# Fitting a helical minibinder to L-rhamnose mutarotase

The starting design is an 89-residue minibinder that lays its second and third helices against L-rhamnose mutarotase from Corynebacterium. All structures and changes in binding described here are computed from modelled interfaces, not measured.

Target sequence: MPNSTPNSFTHLVESAHSEQNSRQCFQLHVKPECIDEYVRAHQNVWPEMLNALTECGWRNYSLFLREEDGLVIGYFEADDVEEARRLMGQHPVNAKWQKEMAQYFVPGSPETPLPQYFRLT

Starting binder: HEEEMEEEEKKLSLSDRQFLQDFVNQMELLEKILEKEEAGEEYDEELLEAAEDYAKIIVSQMSPPLAKFVKKNYGGYGGFSYLLAKLFQ

Predicted structure:
Amino acid sequence: MPNSTPNSFTHLVESAHSEQNSRQCFQLHVKPECIDEYVRAHQNVWPEMLNALTECGWRNYSLFLREEDGLVIGYFEADDVEEARRLMGQHPVNAKWQKEMAQYFVPGSPETPLPQYFRLT
Amino acid sequence: HEEEMEEEEKKLSLSDRQFLQDFVNQMELLEKILEKEEAGEEYDEELLEAAEDYAKIIVSQMSPPLAKFVKKNYGGYGGFSYLLAKLFQ
């Protein structure tokens, strides 16, 4: 047996997971009838919400949308993704922003992390 | 009890475990605000209302397995018990 990592094919995703501390990709769903309004809300994000994201260490944050069914893919970078999420979730402005956004989400379709399996360095 | 909870938590999906952490973080924020209210200290009433509304959003988006886990493992515990009863109305 080769002297590579233990069971190399099993570890491909685990190797990508070790790099996820600084990056996160996630998905969620917006109600199809609300897509236009959801997009417009993100063209007019409150200045204080933008500041909160930066204060909480979120960088290169992008949202992508599949119009057919309201699938949203989010991606961001941080020094420590778990800490950045914790800080953002406890930020006062985030609570107000999430209250405004709640009307657009498909019930029972939670934000779901997607593991990285490839990154070009 | 903690050993049993940790074993049940491992059965949750990766998404549910991350969402659980978001929920717990939000509950800790609410607990801190409510402690000020009970002590008669100044607190931001608008922030409390928004934080409660966000916690309700989190609860409404929980998967059925996660909601069951939370009700079982946090539902009878002190201050969390009170907040959970309010949030799961």

On the binder's helix 2, Leu14 and Ser15 rest on a target loop, at Pro113 and Thr112 respectively. Binder Gln18 hydrogen-bonds to target Gln24 and lies against target Arg85 and Pro113. Binder Asp22 forms a salt bridge with that arginine, and binder Asn25 meets target Arg86 and Gln90.

Helix 3 follows a helical stretch of the target, placing Leu47 on target Pro92, Ala50 on target Ala95 and Lys96, Tyr54 on target Gln98 and Ile57 on target Ala102. Binder Asp53 pairs with target Lys99.

Each step mutates the incumbent, the best design so far, and is compared with it. Residues are the binder's unless identified as the target's.

## The two contact helices

Step 1 puts phenylalanine in place of Leu14, serine in place of Asp22 and glutamate in place of Asp53, and predicted binding is weaker. The variant cannot be placed reliably on the target. Serine lacks the charge that paired with target Arg85, but any of the mutations could be responsible.

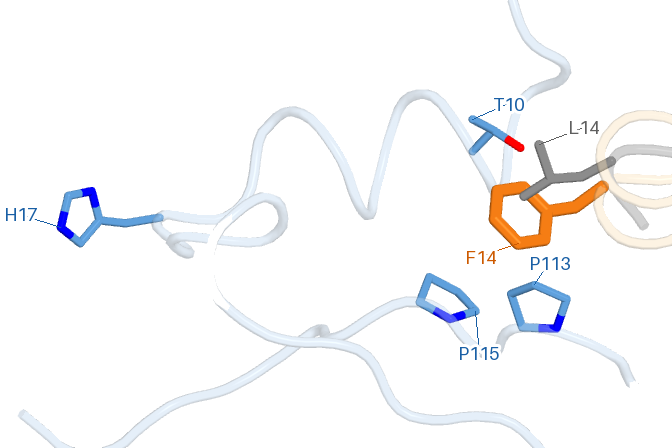
Phenylalanine (orange) in place of Leu14 (gray), with target residues including Pro113 and Pro115 in blue. The close-ups each come from a single predicted structure, whose polar contacts are dashed; the text follows the consensus of the predictions, so the two can differ.

Step 2, with arginine in place of Ser15 and lysine in place of Leu47, scores level with the incumbent and is not kept. Long, positive side chains replace those that met target Thr112 and Pro92, but where they settle is uncertain.

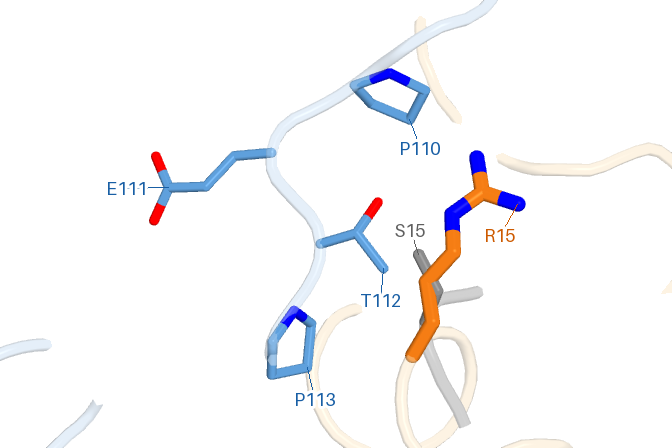
Arginine in place of Ser15, with target Pro110 through Pro113.

In step 3, arginine in place of Gln18 and tryptophan in place of Gln61 are together expected to hurt. Both add bulk, one beside the positive target Arg85 and the other near target Gly108 and Pro110. Repulsion or crowding is plausible, though there is no dependable pose to check.

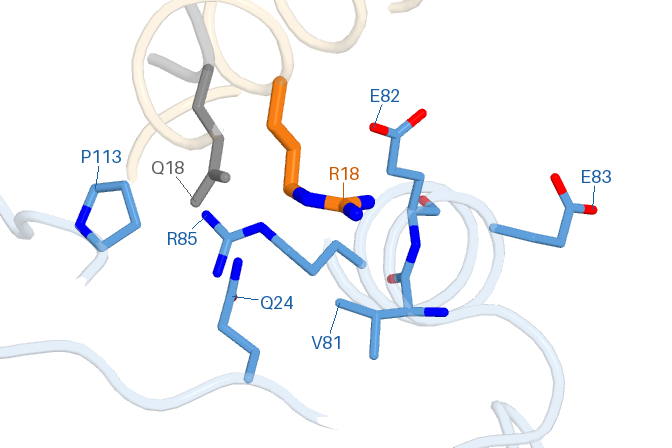
Arginine in place of Gln18, laid onto the earlier pose, with target Gln24, Arg85 and Pro113.

Step 4 tries glutamine in place of both Asn25 and Glu49, and scores below the incumbent. It lengthens the side chain facing target Arg86 and Gln90 and removes a negative charge near target Lys99. The resulting geometry is too uncertain to show which matters.

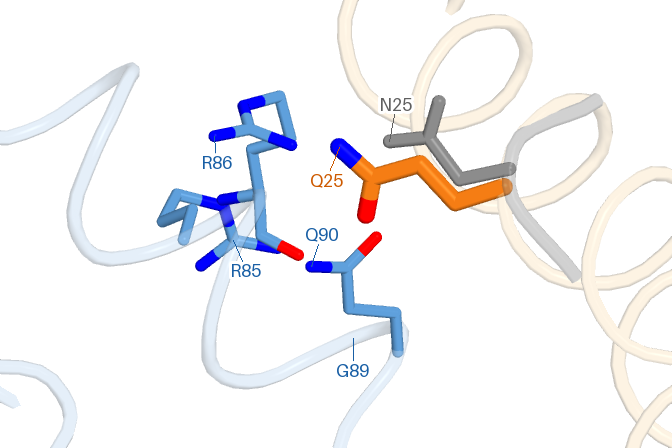
Glutamine in place of Asn25, with target Arg85, Arg86, Gly89 and Gln90.

With histidine in place of Asp22 and aspartate in place of Ser60, step 5 is predicted to bind worse, and its placement is unresolved. Ser60 has no regular partner in the incumbent, so suspicion falls, as in step 1, on removing the acid that pairs with target Arg85.

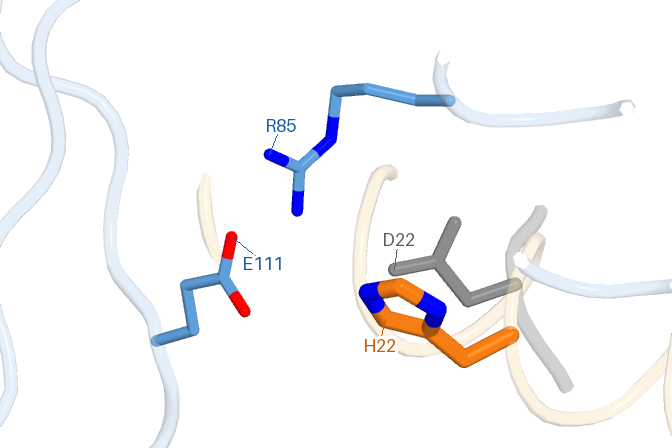
Histidine in place of Asp22, with target Arg85 and Glu111.

Step 6 introduces glutamine in place of Ser15 and tyrosine in place of Ala50, and predicted binding is about the same. In a shifted pose, Gln15 reaches target Pro113 as well as Thr112, and Tyr50 lies on target Ala95 and Gln98. Packing against target Lys99 and Ala102 is lost, perhaps cancelling the gains. The incumbent stays.

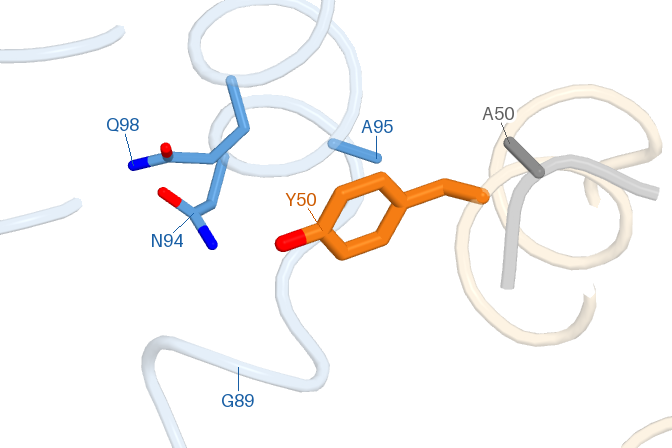
Tyrosine in place of Ala50, with the old binder laid onto the new pose beside target Ala95 and Gln98.

Alanine in place of Leu29, alone in step 7, is predicted to be damaging. The leucine only grazes target Gln90 and the variant has no clear pose, so contacts do not explain the result.

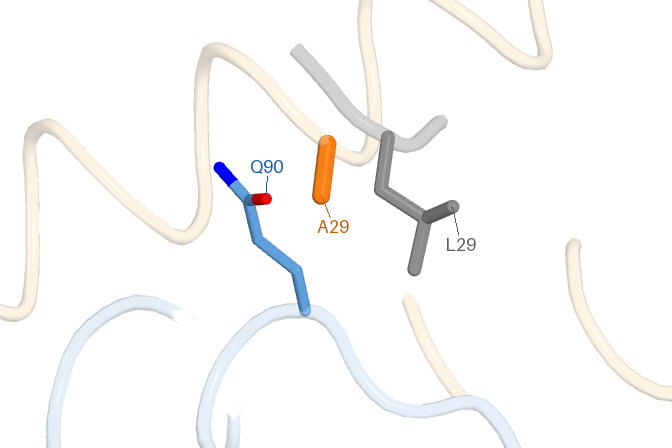
Alanine in place of Leu29, with target Gln90.

## The target loop, Arg85 and the neighbouring helices

Step 8 places methionine in place of Leu14 and isoleucine in place of Ser15, and scores below the incumbent, still the starting design. A more flexible side chain and a branched one may fit target Pro113 and Thr112 less well, but the model offers no trustworthy arrangement.

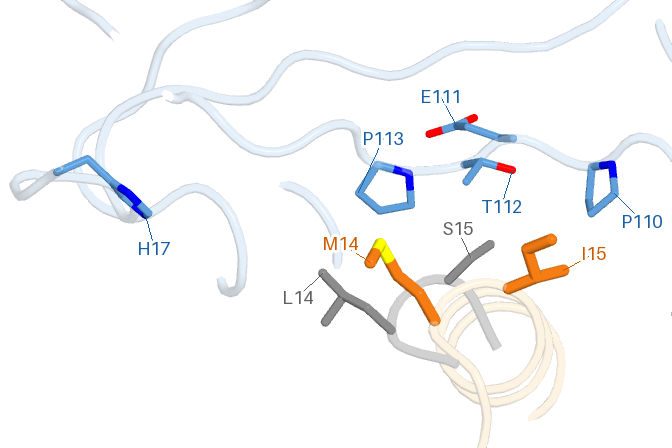
Isoleucine in place of Ser15 and methionine in place of Leu14, with target His17 and Pro110 through Pro113.

Step 9 puts tyrosine in place of Gln18 and glutamate in place of Gln21, and predicted binding is far stronger. Position 18 gives up its hydrogen bond to target Gln24 and spreads its ring over target Pro110, Thr112 and Pro113; aromatic rings often pack well on proline. Position 21, previously unengaged, takes over the salt bridge to target Arg85 from Asp22, despite the like charge of target Glu82 nearby. The pose shifts, and Asn25 gains a hydrogen bond to target Gln90. Both mutations enter the incumbent, with their shares of the gain unresolved.

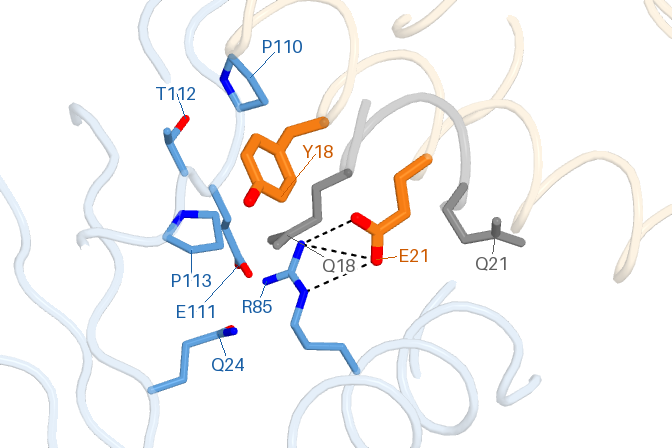
Tyrosine in place of Gln18 and glutamate in place of Gln21, with target Gln24, Arg85 and Pro110 through Pro113.

Step 10 combines phenylalanine in place of Leu29, histidine in place of Ala51 and methionine in place of Tyr54, and is predicted to bind worse. His51 and Met54 both lie against target Ala95, but position 29 loses the contact with target Pro92 that leucine has by now acquired. The binder also moves, drawing Tyr18 off target Thr112. These losses may outweigh the new packing.

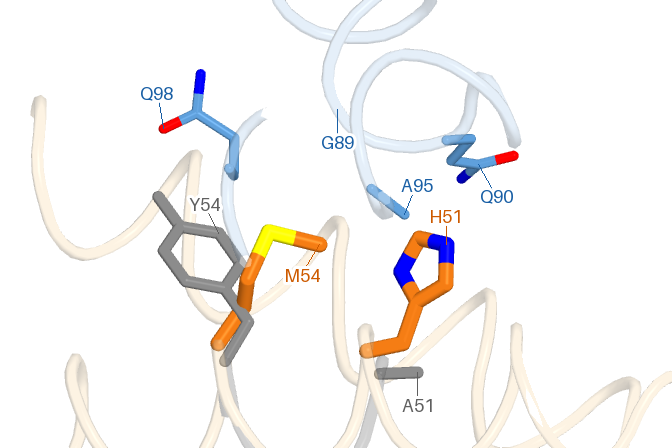
Methionine in place of Tyr54 and histidine in place of Ala51, with the old binder laid onto the new pose beside target Gln90, Ala95 and Gln98.

In step 11, glutamine in place of Asp22 is expected to hurt. Either side chain only brushes the target loop, so the effect may be indirect: the pose changes, parting Tyr18 from target Thr112 and Phe19 from target Gly108.

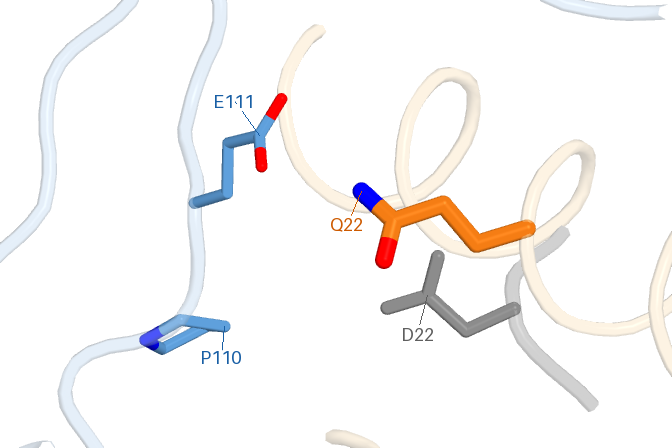
Glutamine in place of Asp22, with target Pro110 and Glu111.

Isoleucine in place of Gln26, step 12, is predicted to be advantageous and is carried forward. It trades a hydrogen bond to the backbone of target Gly89 for glancing contact with target Gly89 and Ala95. Meanwhile Tyr18 gains hydrogen bonding to target Arg85, and Leu14 settles on target Pro113. The benefit may come from how helix 2 sits as a whole.

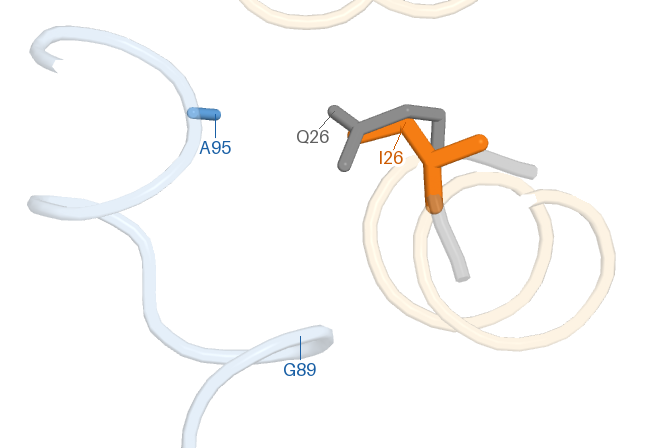
Isoleucine in place of Gln26, with target Gly89 and Ala95.

Step 13 tries phenylalanine in place of Tyr18 and tryptophan in place of Glu21, and predicted binding is weaker. Phenylalanine still packs broadly but lacks the hydroxyl, and the hydrogen bonds to target Arg85 and Glu111 disappear. Tryptophan forfeits the salt bridge and finds no lasting partner. Either polar loss could account for the outcome.

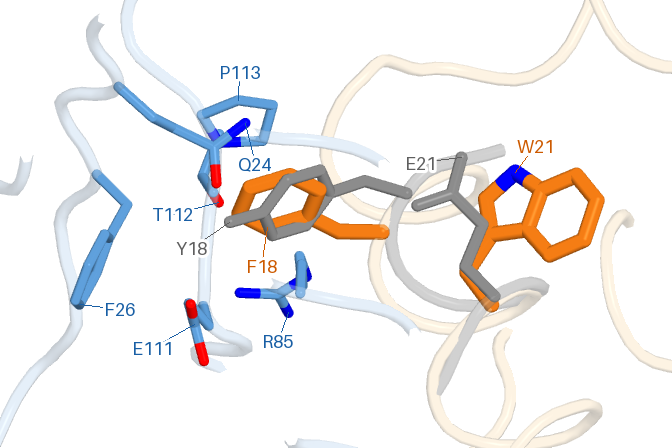
Phenylalanine in place of Tyr18 and tryptophan in place of Glu21, with target Phe26, Arg85, Glu111 and Pro113.

With leucine in place of Phe19 and proline in place of Ala85, step 14 scores above the incumbent and replaces it. Leucine keeps the contact with target Pro110, while Pro85, in helix 5, does not engage the target. Tyr18 picks up target Phe26 but loses its hydrogen bond to target Glu111. These exchanges give no clear reason for the gain.

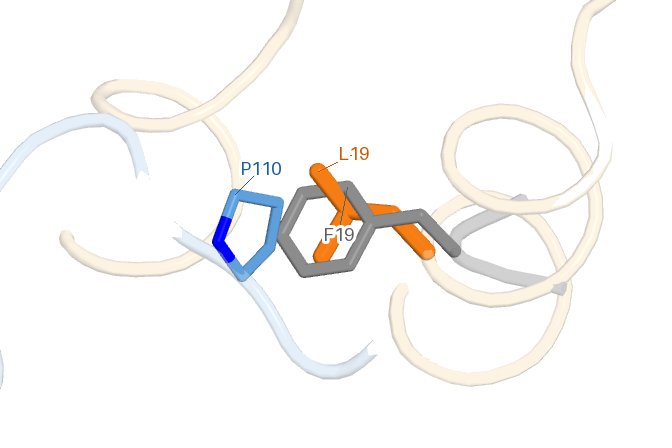
Leucine in place of Phe19, with target Pro110.

## Helix 3 and the polar contacts of helix 2

Step 15 puts leucine in place of Ala50, asparagine in place of Asp53 and valine in place of Tyr54, and is predicted to bind far worse. No reliable complex emerges. Leucine may crowd target Lys96, asparagine cannot form a salt bridge with target Lys99, and valine, a poor helix former, may fall short of target Gln98. Since step 6 tolerates tyrosine at position 50, bulk there is unlikely to be the whole explanation.

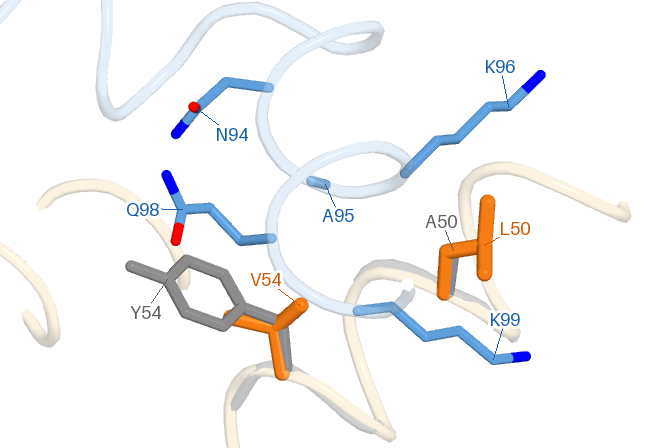
Leucine in place of Ala50 and valine in place of Tyr54, laid onto the earlier pose, with target Lys96, Gln98 and Lys99.

In step 16, glutamine in place of Glu21 is predicted to be tolerated, without a gain, so glutamate stays. A hydrogen bond to target Arg85 replaces the salt bridge. A neutral polar partner apparently suffices, which suggests that Tyr18 supplies much of the gain in step 9, although the background has since changed.

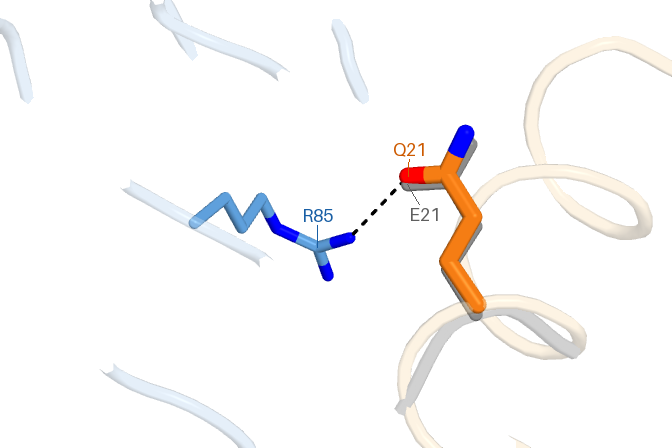
Glutamine in place of Glu21, with target Arg85.

Step 17 brings glutamine in place of Asp22, aspartate in place of Gln61 and tyrosine in place of Phe80; predicted binding is stronger, and all three are kept. Asp61 retains contact with target Pro110 and adds a hydrogen bond to the backbone of target Gly108. Gln22 gives up a salt bridge that Asp22 had regained with target Arg85, but removes a negative charge beside target Glu111. Tyr80 stays out of the interface, and Glu49 now pairs with target Lys99. Because Gln22 alone is unfavorable in step 11, either its companions or the altered background probably make the difference.

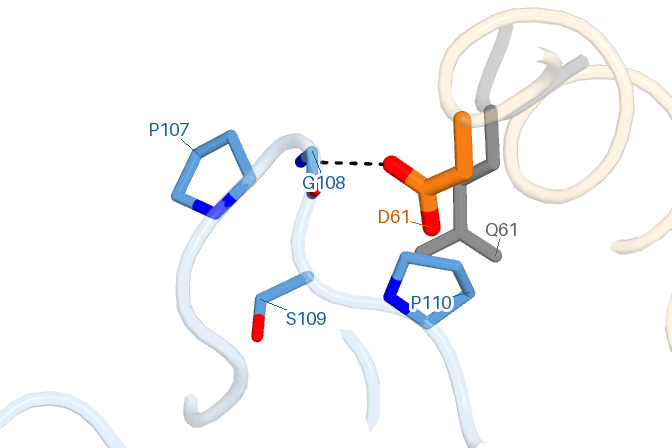
Aspartate in place of Gln61, with target Pro107 through Pro110.

Step 18, with glutamate in place of Lys10 and serine in place of Asn25, scores about even with the incumbent and is not adopted. Position 10, in helix 1, has no consistent partner either way. The shorter Ser25 keeps target Gly89 but lets go of target Arg86 and Gln90; a new salt bridge from Glu28 to target Arg86 may compensate.

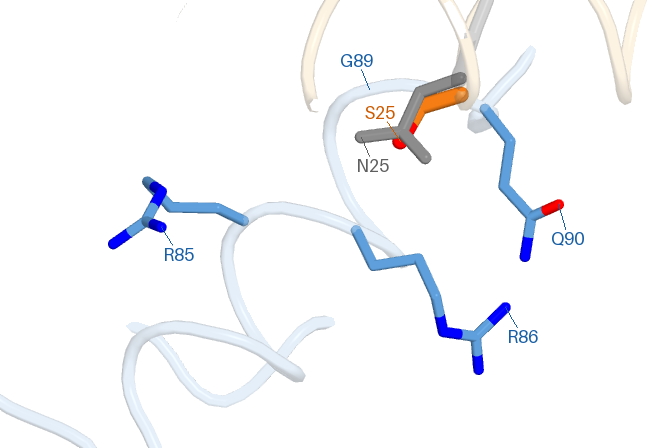
Serine in place of Asn25, with target Arg85, Arg86, Gly89 and Gln90.

## The whole interface

The best design is that of step 17, predicted to bind far better than the start and modelled with a confident interface. It carries the new residues Tyr18, Leu19, Glu21, Gln22, Ile26, Asp61, Tyr80 and Pro85.

Final binder: HEEEMEEEEKKLSLSDRYLLEQFVNIMELLEKILEKEEAGEEYDEELLEAAEDYAKIIVSDMSPPLAKFVKKNYGGYGGYSYLLPKLFQ

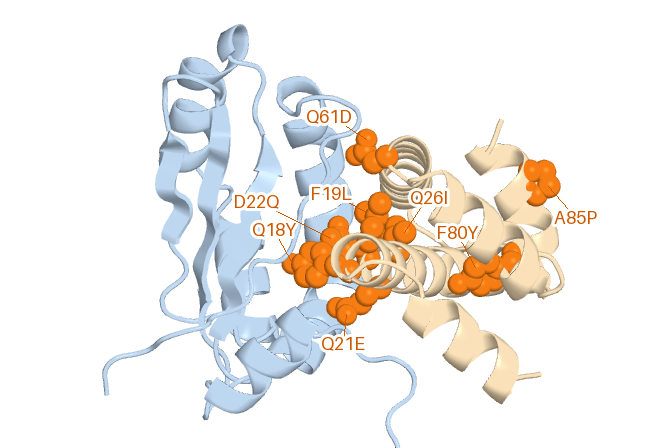
The final complex, with the target in pale blue, the binder in pale orange and side chains that differ from the start as orange spheres.

On helix 2, the predictions favor tyrosine at position 18, packing against target Arg85 and Pro113 and hydrogen-bonding to target Glu111, together with glutamate or glutamine at 21 to engage target Arg85. Leucines at 14, 19 and 29 cover target prolines, and isoleucine is preferred to glutamine at 26. Position 25 accommodates a small polar residue, asparagine or serine.

On helix 3, the favored design sets acids at 49 and 53 against target Lys99, with Asp44 in the preceding loop meeting target Lys96. Leu47, Ala50, Tyr54 and Ile57 supply packing, and Asp61 reaches the backbone of the target loop.

The predictions discourage shrinking Leu29 to alanine. They also disfavor, on the evidence of combined mutations only, arginine at 18, stripping the polar groups from 18 and 21 together, and replacing Asp53 or Tyr54. Position 22 depends on its surroundings: its acid is dropped with a predicted gain only alongside other mutations, and with Glu21 already holding target Arg85.